# Substitutions in a nanobody against a SnoaL-like protein

The target is a SnoaL-like domain-containing protein from Actinomycetes.

Target sequence: MTTPSVPEPVASFIEHVNAHDEGAFLDAFVAEGVVDDWGRTFTGRAAIKTWSDKEFIGSRGTLTVEEVDVAGSTVTVVGDWRSNHANGRSRFVFDVDGDKIASMTIREG

Starting nanobody, numbered sequentially along the chain: QVQLVESGGALVQPGGSLRLSCAASGFTSSIFEMRWYRQAPGKEREWVAGILGSDGSTSYEDSVEGRFTISRDDARNTVYLQMNSLKPEDTAVYYCAAIATSAGGSKRQYWGQGTQVTVSS

Structure prediction before any mutation:
Amino acid sequence: MTTPSVPEPVASFIEHVNAHDEGAFLDAFVAEGVVDDWGRTFTGRAAIKTWSDKEFIGSRGTLTVEEVDVAGSTVTVVGDWRSNHANGRSRFVFDVDGDKIASMTIREG
Amino acid sequence: QVQLVESGGALVQPGGSLRLSCAASGFTSSIFEMRWYRQAPGKEREWVAGILGSDGSTSYEDSVEGRFTISRDDARNTVYLQMNSLKPEDTAVYYCAAIATSAGGSKRQYWGQGTQVTVSS
């Protein structure tokens, strides 16, 4: 089975997440980047860090990519998420701004 | 069959208190998080509070922190929202939500039907 090709900067972002590299994870966002976790939003790296320490990087989450869709600057990744917090197929919608991520929206896979 | 059933919505006076309940049933996997959302007339649905299944830690939207308390009763598979010092701005339909894994393996957010809270003199 062939893993779908994930475009940059999203491919590197997923590698940082799977390596649980908090510094690289946070640096991948623009300064006022947004995480939308099922309608709960975190704006800016400090807010994202607080959420991530508990529910994302800190829960040692990993994403195994299953599907990728690219539409303009929007990259949608569907894959299996495994963590100490939650497990299951998840949908991650990225709005890309140059080499950085402007937003990551988490929804049903 | 998965169900979330809210109850406890009522008409209350400003400054009053109300406790909402959300009974969860039919889930075949662990519920990762229970949440309360609300939707006021003409507004988008907004997150209010959440409680993690993993360690019971709680979180709150800024405008309700200190006034609302989310809690759970694992024996009854029920989540509560204690609402104190109620204001007219708290008037909304309150929705319970659960994040869990569906039978098909997807993380999914399940919704209740909503319960109306009205804060008015």

All structures and binding outcomes here are computed rather than measured, and may be mistaken.

## S106→D

Binder S106, in the CDR3 loop, hydrogen-bonds to target R89. Following S106→D, the complex shows essentially unchanged predicted binding. The aspartate forms a salt bridge with R89, but the cost of stripping water from the charges may cancel the gain. The starting nanobody remains the incumbent, the best design so far and the base for further substitutions.

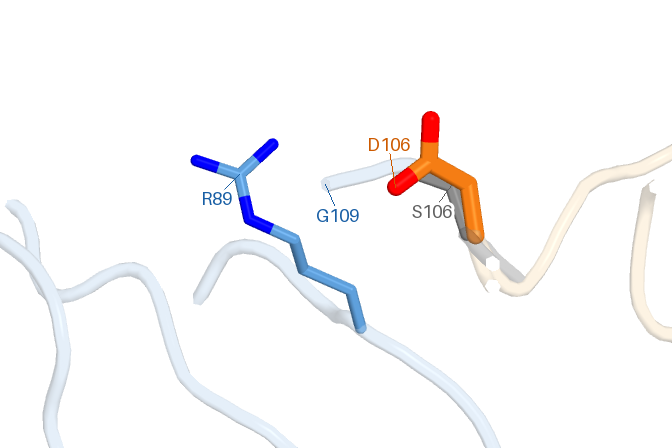
S106→D beside target R89 and G109, with the old side chain gray, the new one orange and target residues blue. In every panel, a dashed line is a polar contact in that particular model; a bond that most other predictions lack is treated as absent in the text.

## R35→Y + T101→I

Binder R35, in CDR1, forms a salt bridge with target D37, hydrogen-bonds to the backbone of D37 and W38, and lies against the like-charged R40. In CDR3, T101 hydrogen-bonds to the target's N87 backbone. Predicted affinity for this pair is severely compromised. The design has no reliable placement on the target, plausibly because both substitutions disrupt polar contacts, though their effects cannot be separated.

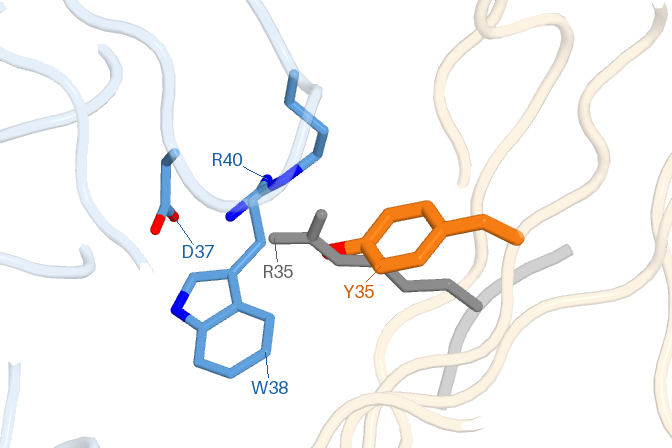
R35→Y with target D37, W38 and R40.

## F32→T + D55→Y + K107→D

Binder F32 rests on target A86 and N87, while D55, in CDR2, grazes target K54. Binder K107 lies against target W38 and A86 through G88, and pairs its backbone with that of R89. In this variant, the modelled interaction is greatly weakened.

T32 touches target H85 and A86, and Y55 finds no lasting partner. D107 keeps the W38, G88 and R89 contacts and adds a hydrogen bond to target S90. These contacts do not readily explain the drop.

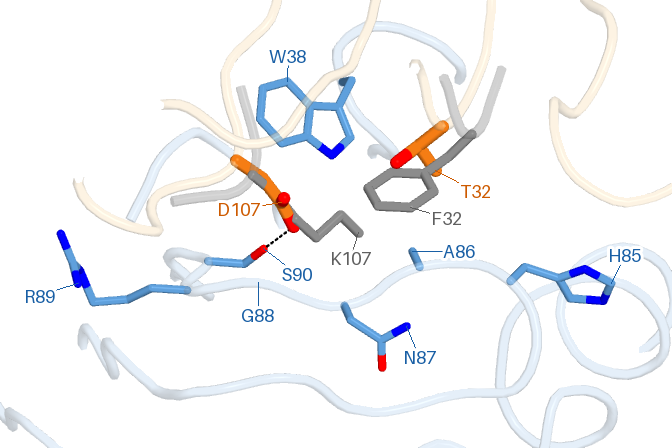
K107→D and F32→T with target W38 and H85 through S90.

## R35→K + S59→K + G105→N

Binder R35 pairs with target D37, S59 hydrogen-bonds to target R40, and G105 bonds backbone to backbone with target R89. Binding is predicted to be far weaker than in the incumbent. No dependable arrangement emerges. Lysine at 59 might repel R40, and at 35 it may not reproduce arginine's hydrogen bonds, but no substitution is isolated.

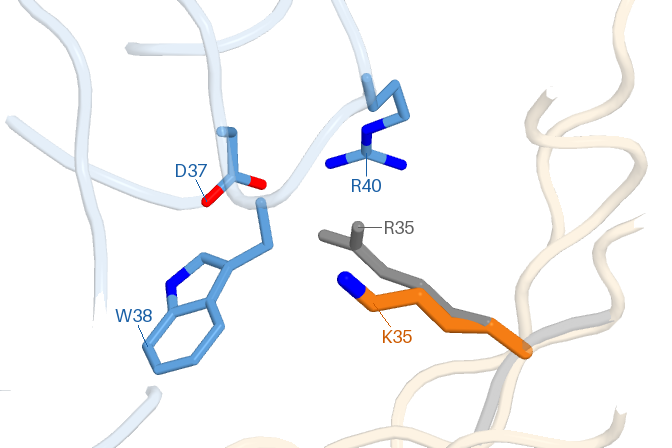
R35→K overlaid on the incumbent's pose, with target D37, W38 and R40.

## S54→T + S57→G + R108→F

In CDR2, S54 brushes target N84 and H85, and S57 brushes target K54. Binder R108 forms a salt bridge with target E108. Following these substitutions, the complex shows badly impaired predicted binding. Its geometry is too uncertain to assign contacts. Losing the salt bridge is one possible cause, and a loop loosened by glycine is another.

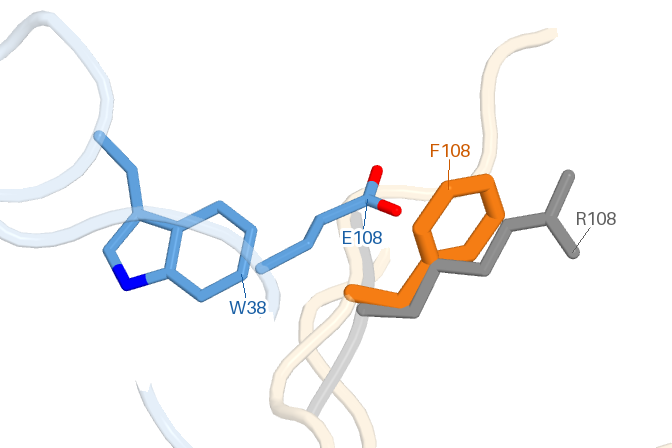
R108→F overlaid on the incumbent's pose, with target W38 and E108.

## R35→I + D55→W + G105→W

Binder R35 engages target D37, W38 and R40, D55 skims target K54, and G105 bonds to the target's R89 backbone. Computed affinity is heavily compromised. The nanobody settles into no trustworthy position. Isoleucine cannot supply arginine's polar contacts and the tryptophans may crowd their loops, so several causes are possible.

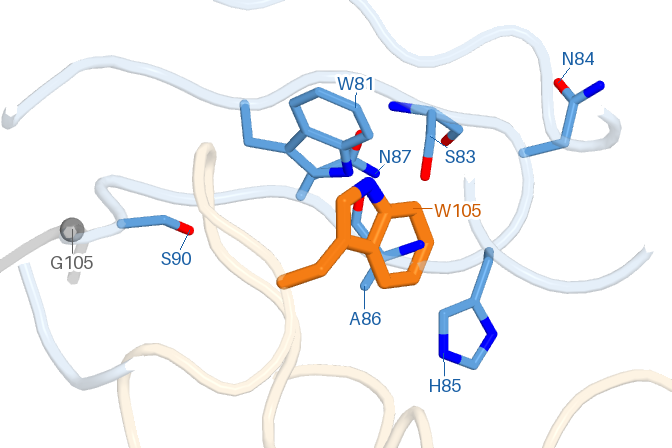
G105→W overlaid on the incumbent's pose, with target W81, S83 through N87, and S90.

## D55→P

Binder D55 makes only glancing contact with target K54. In the D55→P variant, the predicted interaction is sharply weakened, with no reliable binding arrangement. So slight a contact hardly explains this. Proline restricts the backbone and removes its amide hydrogen, which may distort CDR2.

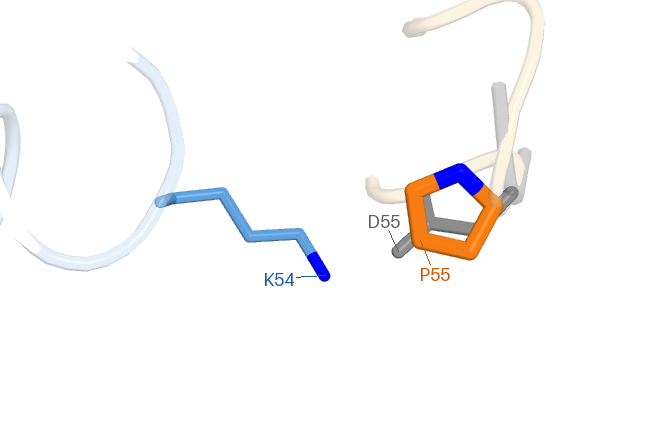
D55→P overlaid on the incumbent's pose, with target K54.

## F32→D + S106→T + Q109→M

Binder F32 sits against target A86 and N87, S106 hydrogen-bonds to target R89, and Q109 leans on target W38. In this variant, predicted binding is stronger than in the incumbent, and all three substitutions carry forward.

D32 still touches A86, T106 keeps the R89 bond while reaching target G109, and M109 lies on W38. Elsewhere, binder R35 loses its bond to the W38 backbone and K107 leaves A86. Methionine may suit the aromatic ring better than glutamine does, and threonine's methyl may add packing, but the credit belongs to the group.

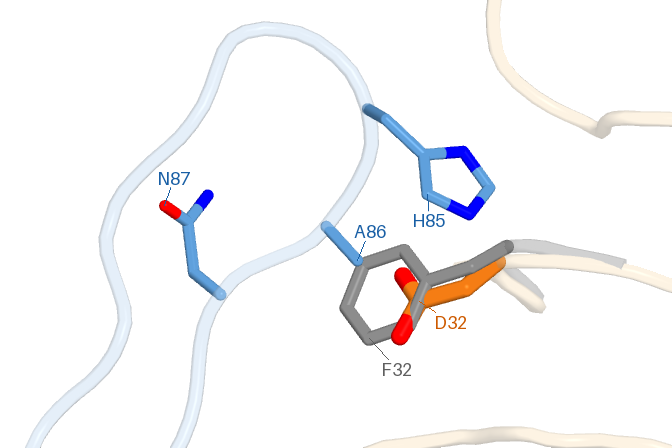
F32→D with target H85, A86 and N87.

## R35→N

Binder R35 now holds target D37 by a salt bridge and a bond to its backbone, and still lies against R40. Following R35→N, the complex shows greatly impaired computed binding. Asparagine only grazes R40 and is probably too short, as well as uncharged, to hold D37. This single substitution suggests that arginine's contacts outweigh any repulsion from R40.

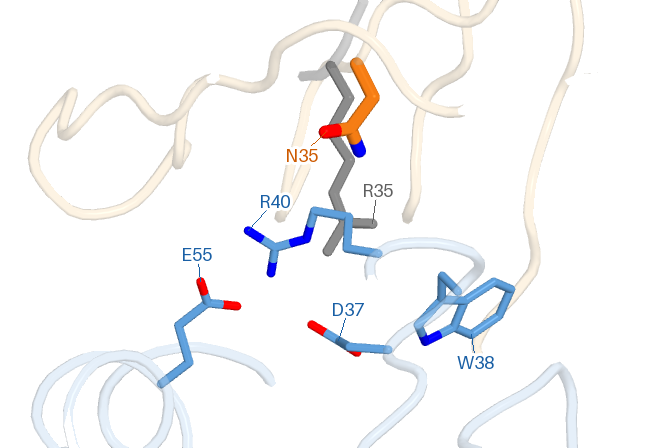
R35→N with target D37, W38, R40 and E55.

## S30→R + E33→F

In CDR1, S30 has no persistent target contact. Binder E33 forms a salt bridge with target R40 but sits near the target's acidic D37 and E55. Predicted affinity is improved, and this design becomes the incumbent.

R30 hydrogen-bonds to the target's H85 backbone, and F33 rests on target A86. Binder R35 gains a salt bridge with E55, and binder S54 a hydrogen bond to H85. Removing an acid from an acidic neighbourhood may repay the lost R40 bridge, although R30 could also account for the gain.

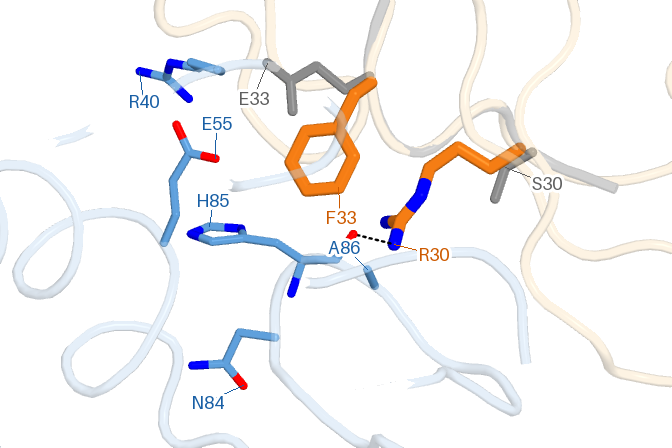
E33→F and S30→R with target R40, E55 and N84 through A86.

## D32→S + L52→S + S54→H

Binder D32 touches target A86, L52 nestles against target E55 and H85, and S54 hydrogen-bonds to H85. In this variant, the modelled interaction is much weakened.

S32 keeps A86, but S52 scarcely reaches H85. H54 contacts H85 and target N84, bonding to the latter's backbone, while binder F33 shifts from A86 to E55. Losing leucine's nonpolar bulk is a plausible cause, though it is not tested alone.

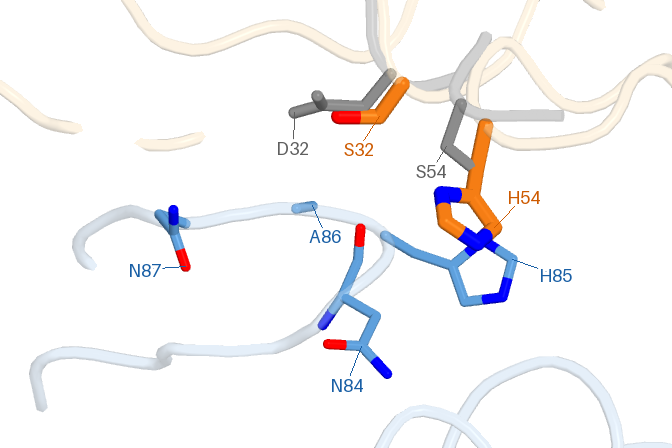
S54→H and D32→S with target N84 through N87.

## I99→W

Binder I99, in CDR3, sits against target W38. With tryptophan here, binding is expected to be far weaker than in the incumbent.

W99 touches target W38, G88 and E108 and bonds to the N87 backbone. Other contacts appear too, but binder F33 loses target A86, R35 loses target E55, and Y37 loses target G39. The large ring probably forces its neighbours into a poorer fit, which the added contacts do not offset.

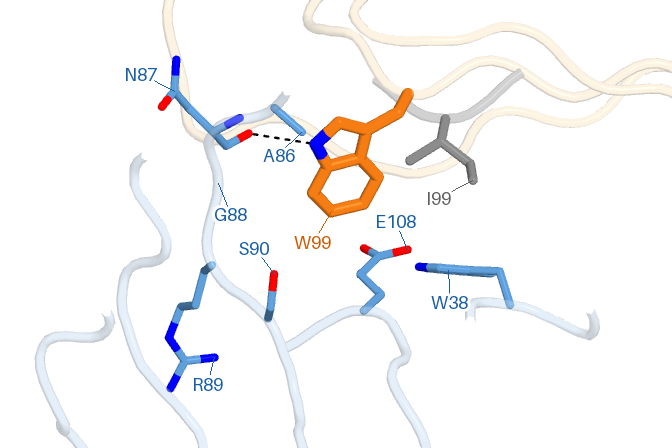
I99→W with target W38, A86 through S90, and E108.

## I99→Y

Tyrosine now replaces the same binder isoleucine beside target W38. Following I99→Y, the complex shows severely impaired predicted binding. No credible docking geometry results. Together with the tryptophan design, this suggests that the space suits a compact aliphatic side chain better than a large ring.

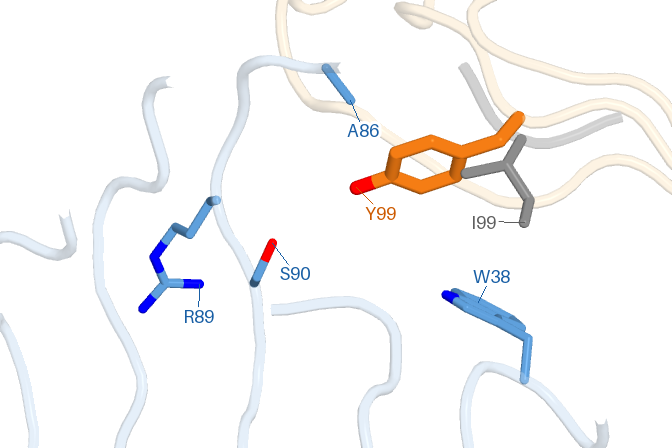
I99→Y with target W38, A86, R89 and S90.

## F33→E + R108→A

Binder F33 contacts target A86, and binder R108 pairs with target E108. Computed affinity for this design is compromised.

E33 regains the salt bridge with target R40 but again lies near target D37 and E55, and binder R35 loses its E55 bridge. A108 touches E108 without pairing charges. Either electrostatic change could explain the decline.

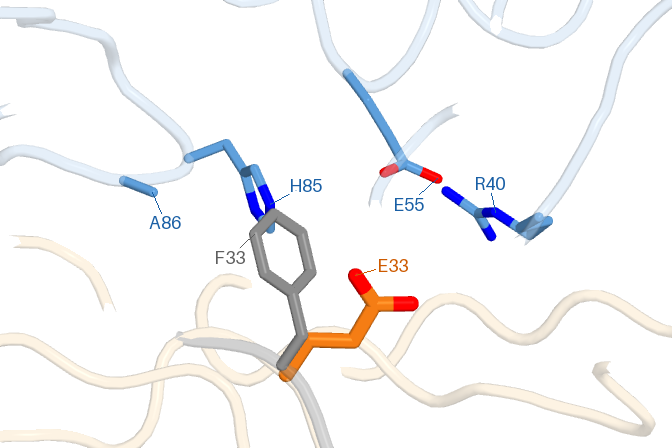
F33→E with target R40, E55, H85 and A86.

## K107→A

Binder K107 lies along target W38, N87 and G88, with its backbone bonded to that of R89. In the K107→A variant, the predicted interaction is strengthened, making this design the incumbent.

Alanine keeps the W38, G88 and R89 contacts, and binder D32 gains a hydrogen bond to the N87 backbone. The long, charged side chain seems unnecessary, and trimming it may let CDR1 settle against the target.

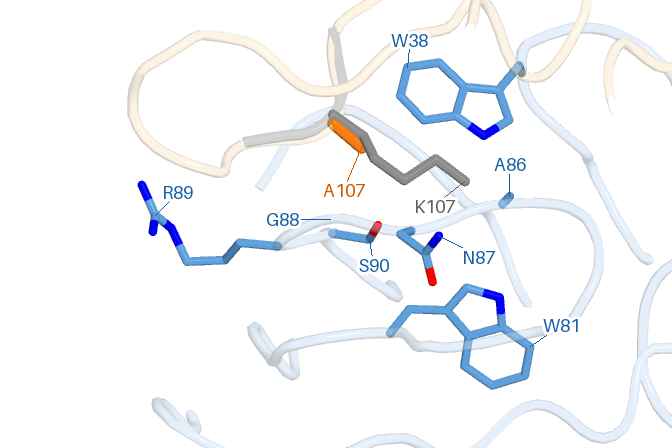
K107→A with target W38, W81 and A86 through S90.

## D32→F + F33→E + S54→R

Binder D32 touches target H85 and A86 and bonds to the N87 backbone. Binder F33 also rests on A86, and S54 bonds to H85. Modelled binding in this variant is weaker than in the incumbent.

F32 covers H85 through N87 without the hydrogen bond, and R54 contacts target N84 instead of H85. E33 pairs with target R40 near target E55, while binder R35 again loses its E55 bridge. Binder T106 gains target E108, but Y37 and T58 lose target G39 and K54, respectively. The recurring pattern casts suspicion on glutamate at 33 without isolating it.

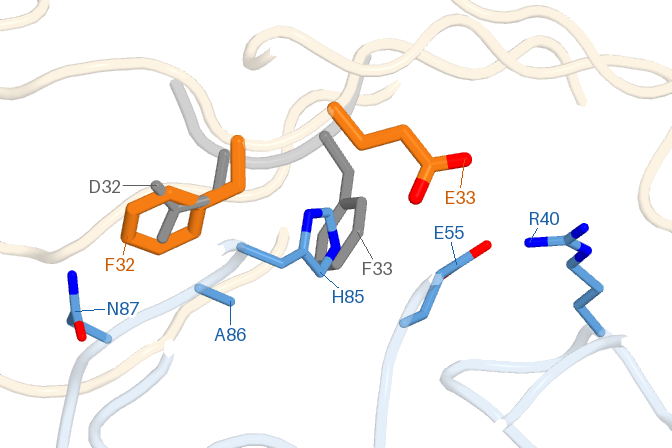
D32→F and F33→E with target R40, E55 and H85 through N87.

## S30→R + F32→D + E33→F + S106→T + K107→A + Q109→M

The best design overall carries these six substitutions. It has a confidently modelled interface and is predicted to bind far better than the starting nanobody.

Final sequence: QVQLVESGGALVQPGGSLRLSCAASGFTSRIDFMRWYRQAPGKEREWVAGILGSDGSTSYEDSVEGRFTISRDDARNTVYLQMNSLKPEDTAVYYCAAIATSAGGTARMYWGQGTQVTVSS

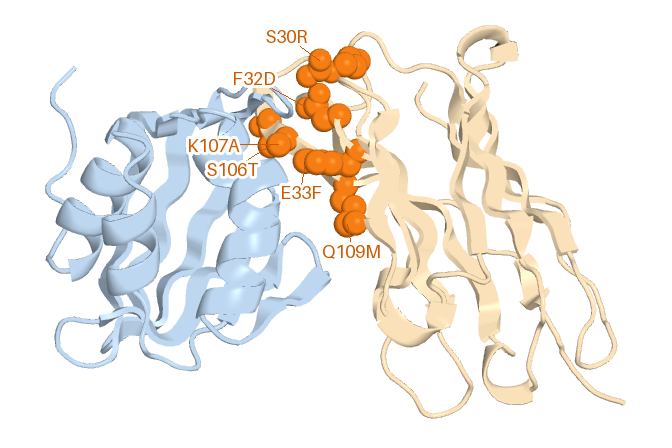
The whole final complex, with the target pale blue, the binder pale orange and side chains that differ from the start as orange spheres.

## What this target wants from a binder

The predictions favor arginine at binder position 35, reaching the target's acidic D37 and E55. Every design that replaces it fares much worse. Nearby, they favor uncharged F33 against target A86, with R30 and D32 bonding to the backbone of that target loop, although these three are only tested in combinations.

Around target W38, they favor nonpolar side chains of modest size: isoleucine at 99, alanine at 107 and methionine at 109. The backbone of binder residues 105 and 107 pairs with the target strand at R89, while position 106 accepts several small polar residues. The best design also retains binder L52 and S54 against target H85, W47 and S59 against target R40, and R108 opposite target E108, though none is tested alone.

The predictions argue against large rings at 99, proline at 55 and probably glutamate at 33. They favor a new contact or salt bridge only when it also suits the charges and packing around it.